# Mutating a minibinder against a Tox-REase-5 protein

The target is a Tox-REase-5 domain-containing protein from Pyxidicoccus fallax.

Target sequence: MTSRSVGGGGGGGSAKPPTAQGPGKWVSKKPAGSAESQRYQQQVTGRPASEVYMVNDVEYDGFSPHQVLLEAKGEQYQQFFDADGIPLPWFARGEGFKGLMEQARRQSQLAERLGLPLEWHVAEAHTTLAFEQLFKQAGLKNIQVVHVPLRPKR

Starting binder: QDEGSETTTFRYREIEDGKVREARKTMKISKSGEDITYERFGDDDDPDELLEFEARVNREGEKFLRIFRRLWRRRHR

Predicted structure:
């Protein structure tokens, strides 16, 4: 009796409940940036700014209970863009801009391979629009840029 | 040669945990406009730190450059 079930299993009709851990690991890292940037990272991820979510060699600021990869960009970034959301010339030529785009590209590519959503939470409205334009123009279609203001201290 | 051309340089330096981070912003201003360049010095290669540092440099640099623009405009009516 030959019964062969070749596991082509391509039906997408059944989703397993997400696990809290996901495909990566939380690791300790010395917090980056100002106190305000660290506070915004904590607001976005719900964890200390000293913890980041690593998947292979790609760093995300966090991973939500809803299986969403998270990146936080606090305040003080709107100064890099003109009124139309275009990077100012001196910023566009610099290491900061290249690093920003490289970070976005590496995160986007891995998130796409994993089939996971990627959200960039951005404190400033103008920066949100600027990032949306940049990522669209760079072909990074799977980064959802979400404007979430930094909560006031108290 | 641009008419009324003047140049100024804003220098910025931080020391944190033994790391020295330095930058310069140079502005050339003339009647034809402004041209700004940015240079960073130091060994930090963490992308988030580079971006945060550049933000701090630019915020402080704009305070300095605003004063220079105002004085330039007074001299060139």

All structures and mutation effects here are inferred from computer predictions, and none is measured.

## The third strand and the helix

Is predicted binding worse or better with R40V? Worse. R40, on the binder's third strand, forms a salt bridge with target E95, which valine cannot do. The mutant has no reliable docked structure, and the starting sequence remains the working design.

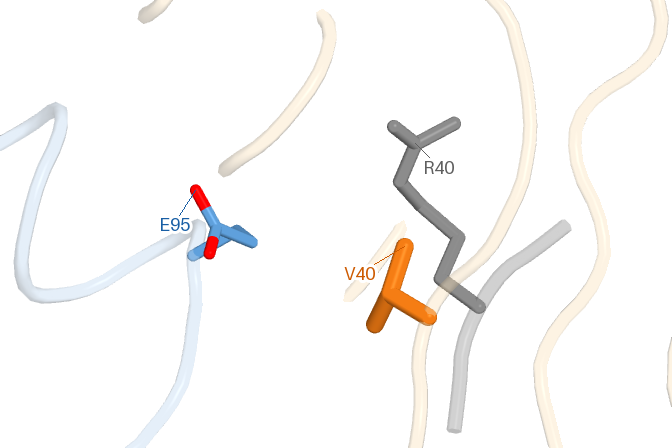
R40V beside target E95, with the old side chain gray, the new one orange and target residues blue. Each close-up shows one of several predicted models, with close polar atoms joined by dashes; the text goes by what most predictions agree on, which may be fewer bonds.

Following R59E, how does the binder compare with the working design? It is predicted to bind worse. R59, in the binder's helix, hydrogen-bonds to target Q76 and, through its backbone, to Q79. The mutant cannot be placed with confidence; a negative charge may be unwelcome here.

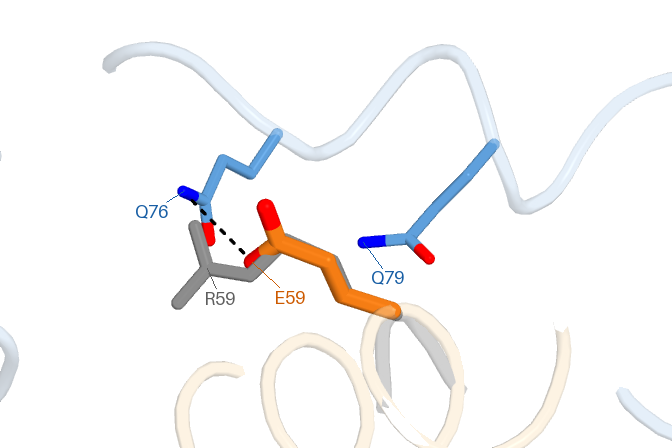
R59E with target Q76 and Q79.

Does D17N+E52D reduce predicted affinity? No, it raises it, and this becomes the working design. Binder loop residue 17 loses its salt bridge to target K30. In the helix, D52 keeps the glutamate's contacts with target G33, S37 and Y77, adds hydrogen bonds to S34 and packs against Y77. Binder E54 loses a hydrogen bond to target G96. The shorter acid plausibly fits this polar site better, though the mutations are not separated.

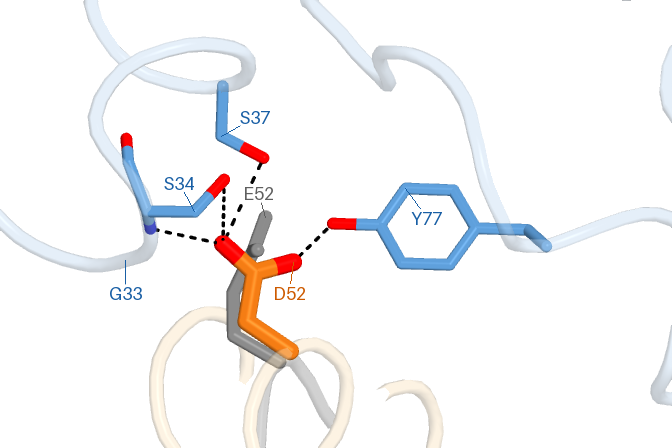
E52D with target G33, S34, S37 and Y77.

Is modelled binding worse or better with L50N+D52Y? Far worse, with no dependable binding position. Binder L50 only grazes target E95 and G96, whereas D52 holds a hydrogen-bond network that bulky tyrosine would probably disrupt. Either mutation could contribute.

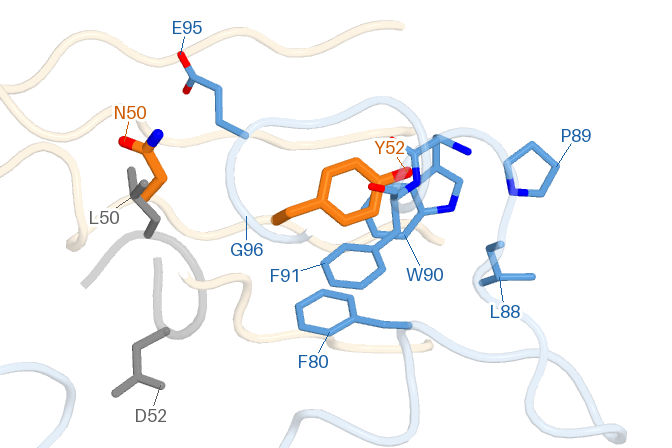
L50N+D52Y laid onto the earlier design's pose, with target residues including F80, W90, F91, E95 and G96.

How does the binder compare following R56Y? It is expected to bind far worse, and its placement becomes uncertain. Helix residue R56 has no lasting contact with the target, so the contacts do not explain the drop.

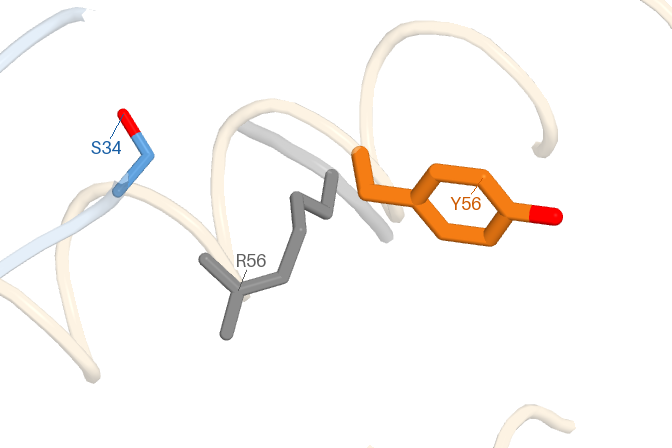
R56Y laid onto the earlier design's pose, with target S34.

Does D48G+E49R reduce predicted affinity? Yes, and no convincing complex emerges. Early in the binder's helix, D48 pairs with target K73, despite lying near the acidic D61 and E71. Binder E49 rests on target A32 and hydrogen-bonds to the G33 backbone. Glycine removes the salt bridge and may loosen the helix, while arginine reverses a charge; their effects cannot be told apart.

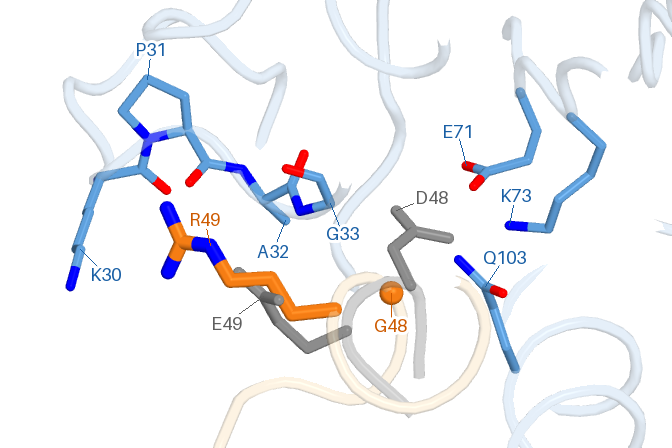
D48G+E49R laid onto the earlier design's pose, with target residues including A32, G33, E71 and K73.

## The strands and the outlying helix

Is predicted binding worse or better with Y38M+W72F? Better, and both are carried forward. On the binder's third strand, methionine lies against target W90 as tyrosine did; helix position 72 stays off the interface. Binder L50 gains packing on target E95, L51 gains it on F80, and E54 regains its G96 hydrogen bond. Meanwhile, binder K25 and E54 leave target W90, and E54 leaves F91. Flexible methionine may let the helix settle differently, but W72F could also matter.

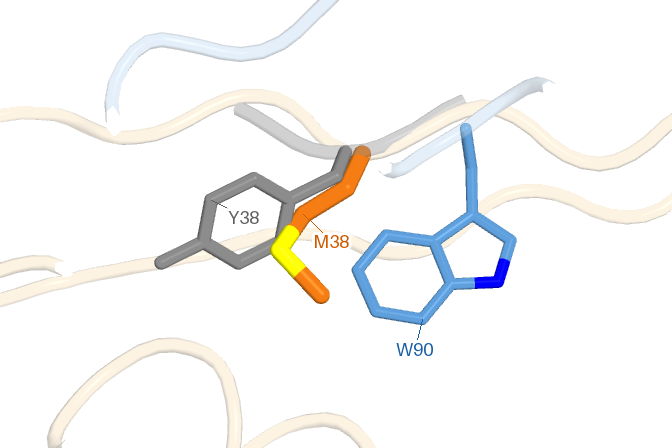
Y38M with target W90.

Following R21Y, how does the binder compare with the working design? Modelled binding is worse. Neither residue at this second-strand position steadily touches the target. Binder L50 loses its packing on target E95, so the effect may be indirect.

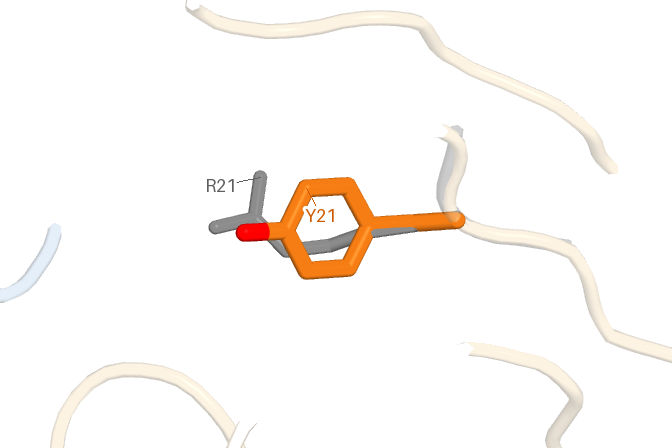
R21Y, with no target residue close enough to draw.

## The helix around positions 50 to 52

Does L50F+D52N reduce expected affinity? Yes, greatly, and the docking becomes unreliable. Phenylalanine may crowd the spot where binder L50 meets target E95. Asparagine keeps the size of D52 but loses its charge, which could weaken the hydrogen bonds to target S34, S37 and Y77. Neither is tested alone.

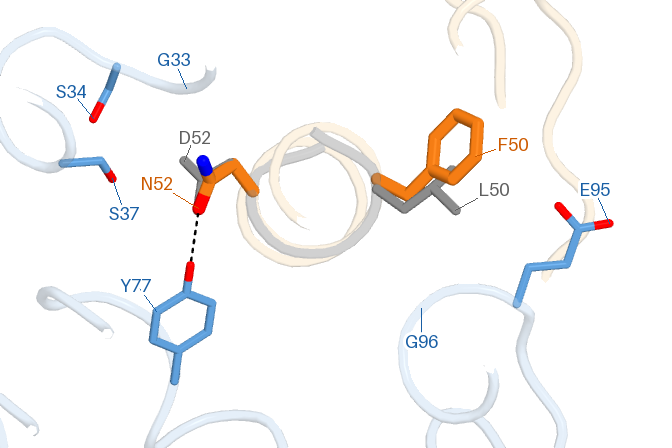
L50F+D52N with target G33, S34, S37, Y77, E95 and G96.

Is predicted binding worse or better with G4D+D52E? Worse. Binder loop position 4 stays clear of the target. Restoring glutamate at 52 gives up the bonds to target S34 and the packing on Y77. Binder E49 also loses its bond to target G33, L51 leaves K73, and D48 approaches the like-charged E59. This supports a preference for aspartate, although G4D comes along too.

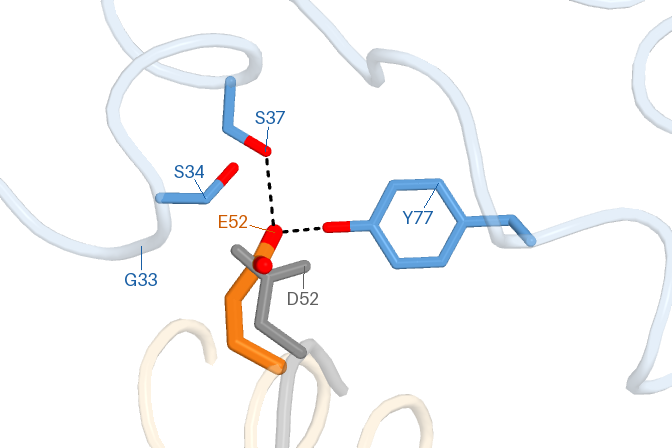
D52E with target G33, S34, S37 and Y77.

How does the binder compare following L51W+D52N? It is predicted to bind far worse, with no trustworthy placement. Binder L51 nestles among target K73, Y77, F80, F91 and G96, where tryptophan may be too large. The D52 charge is again removed, so size alone cannot be blamed.

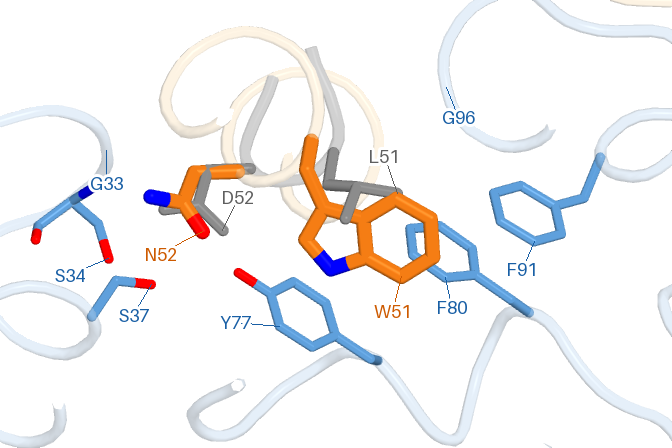
L51W+D52N laid onto the earlier design's pose, with target residues including S34, S37, Y77, F80 and F91.

Does L50I reduce predicted affinity? No, it raises it greatly, giving a new working design. Isoleucine packs against target E95 just as leucine does. Binder A55 gains contact with target Q76, while L51 loses contact with K73. Branching nearer the backbone may seat the helix better, but these small shifts hardly explain so large a gain.

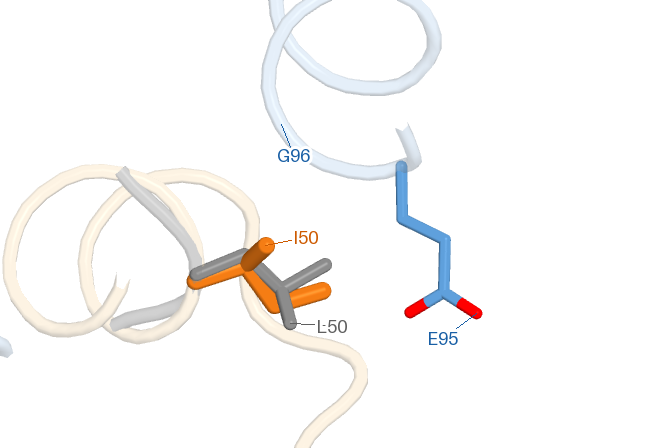
L50I with target E95 and G96.

Is computed binding worse or better with R40F+I50V? Worse. Binder residue 40 trades its salt bridge with target E95 for packing on W90, and binder D35 loses its salt bridge with target R93. The smaller V50 still touches target E95. Together with R40V, this suggests that the charge at 40 matters, though valine at 50 may share the cost.

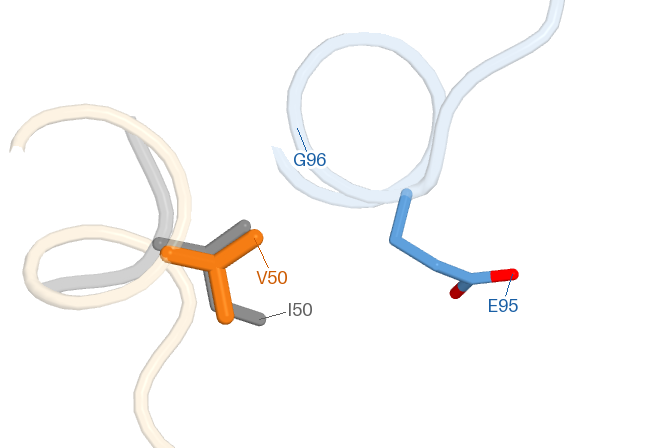
I50V with target E95 and G96.

## The flanks of the helix's binding face

Following R59F, how does the binder compare with the working design? It is predicted to bind better, and the mutation is kept. Binder F59 retains the backbone hydrogen bond to target Q79 but loses the bond to Q76. That bond thus seems dispensable, and R59E more likely suffered from its added acid. No new contact accounts for the gain.

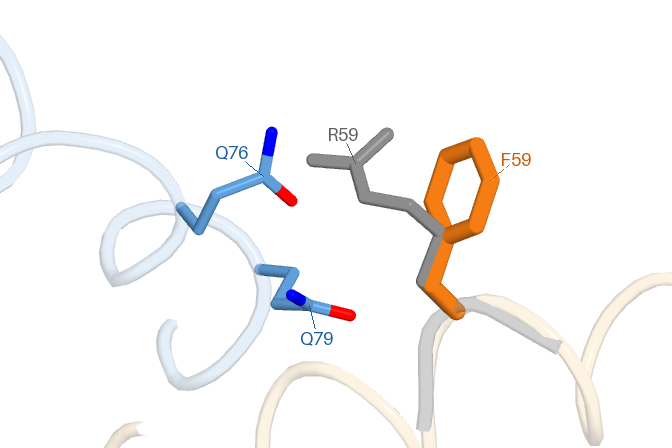
R59F with target Q76 and Q79.

Does P47D reduce modelled affinity? Yes. Binder P47, at the helix's start, only brushes target G99 and Q103. Aspartate packs against G99 and forms a salt bridge with target R106, but binder L51 loses contact with target L100. Proline's rigidity may be worth more than the new charge pair.

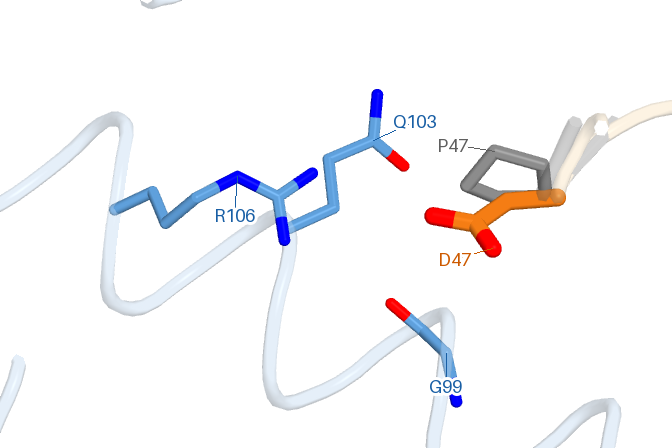
P47D with target G99, Q103 and R106.

Is predicted binding worse or better with A55R? Far worse. Binder A55 sits against target F80 and bonds to Q79 through its backbone. Arginine keeps these contacts, adds hydrogen bonds to target S37 and the E75 backbone, and packs on Q76 and Y77. However, binder E49, L51 and D52 lose their links to target G33, F80 and S34, respectively, and D48 nears the acidic E59. The long side chain appears to displace better contacts.

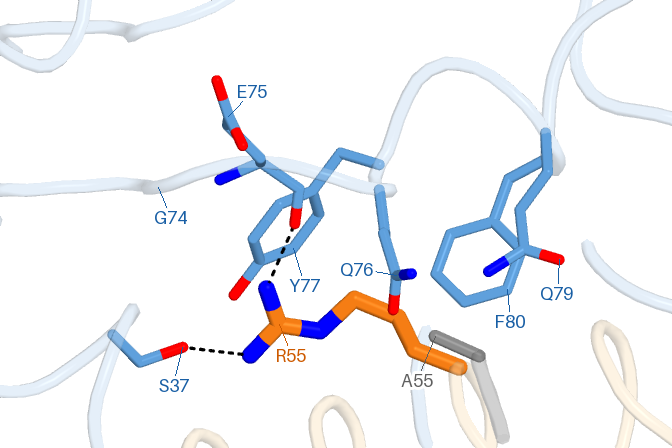
A55R with target residues including S37, E75, Q76, Y77, Q79 and F80.

How does the binder compare following P47Y+N58S? It is expected to bind worse. Binder Y47 packs on target G99 and Q103, and S58 preserves the asparagine's contacts with target Q79 and W90. Yet binder D52 loses its S34 side-chain bond and Y77 packing. Replacing proline may again shift the helix, although N58S could contribute.

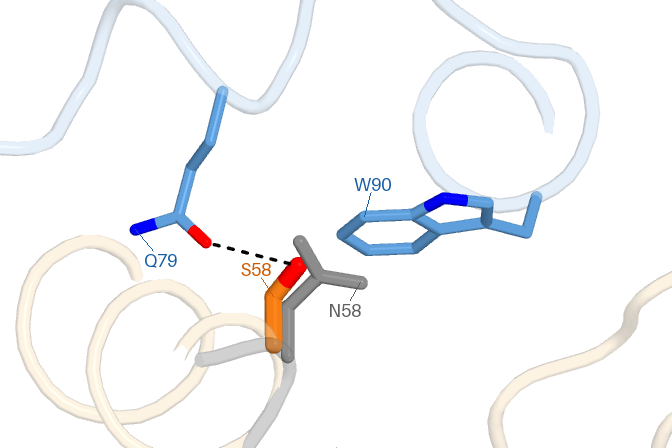
N58S with target Q79 and W90.

## The whole interface

The best design carries D17N+Y38M+L50I+E52D+R59F+W72F. It is predicted to bind far better than the start, with a confidently modelled interface.

Final binder: QDEGSETTTFRYREIENGKVREARKTMKISKSGEDITMERFGDDDDPDEILDFEARVNFEGEKFLRIFRRLFRRRHR

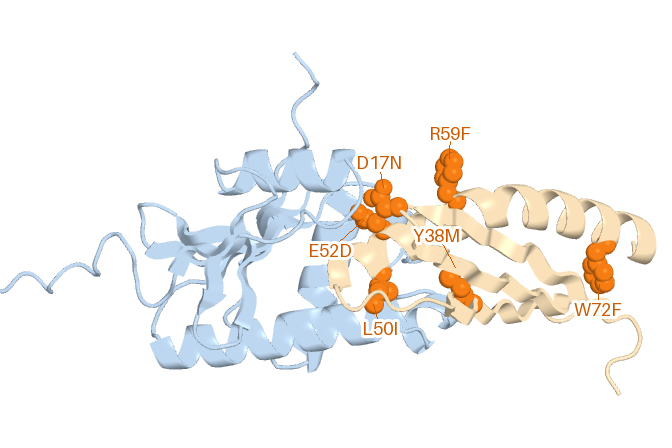
The final complex, with the target pale blue, the binder pale orange and side chains that differ from the start as orange spheres.

The predictions favor a helix with compact side chains at its center. Binder L51 fills the hydrophobic patch around target Y77, F80, F91 and L100, while D52 bonds to S34, S37 and Y77. Isoleucine suits binder position 50, alanine 55 and proline 47. Binder N58 and the backbone at 55 and 59 hold target Q79, with phenylalanine preferred at 59.

Around this center, the favored design sets binder I36 and M38 against target W90. Its salt bridges join binder D35, R40, D46 and D48 to target R93, E95, K29 and K73, respectively.

The predictions disfavor a long side chain at binder position 55, an acid at 59, a hydrophobic residue at 40, and tyrosine in place of R21 or R56. Paired mutations also caution against aromatics at 50 to 52, replacing D52, or removing the acids at 48 and 49. Added contacts seem not to pay when they disturb the seating of L51 and D52.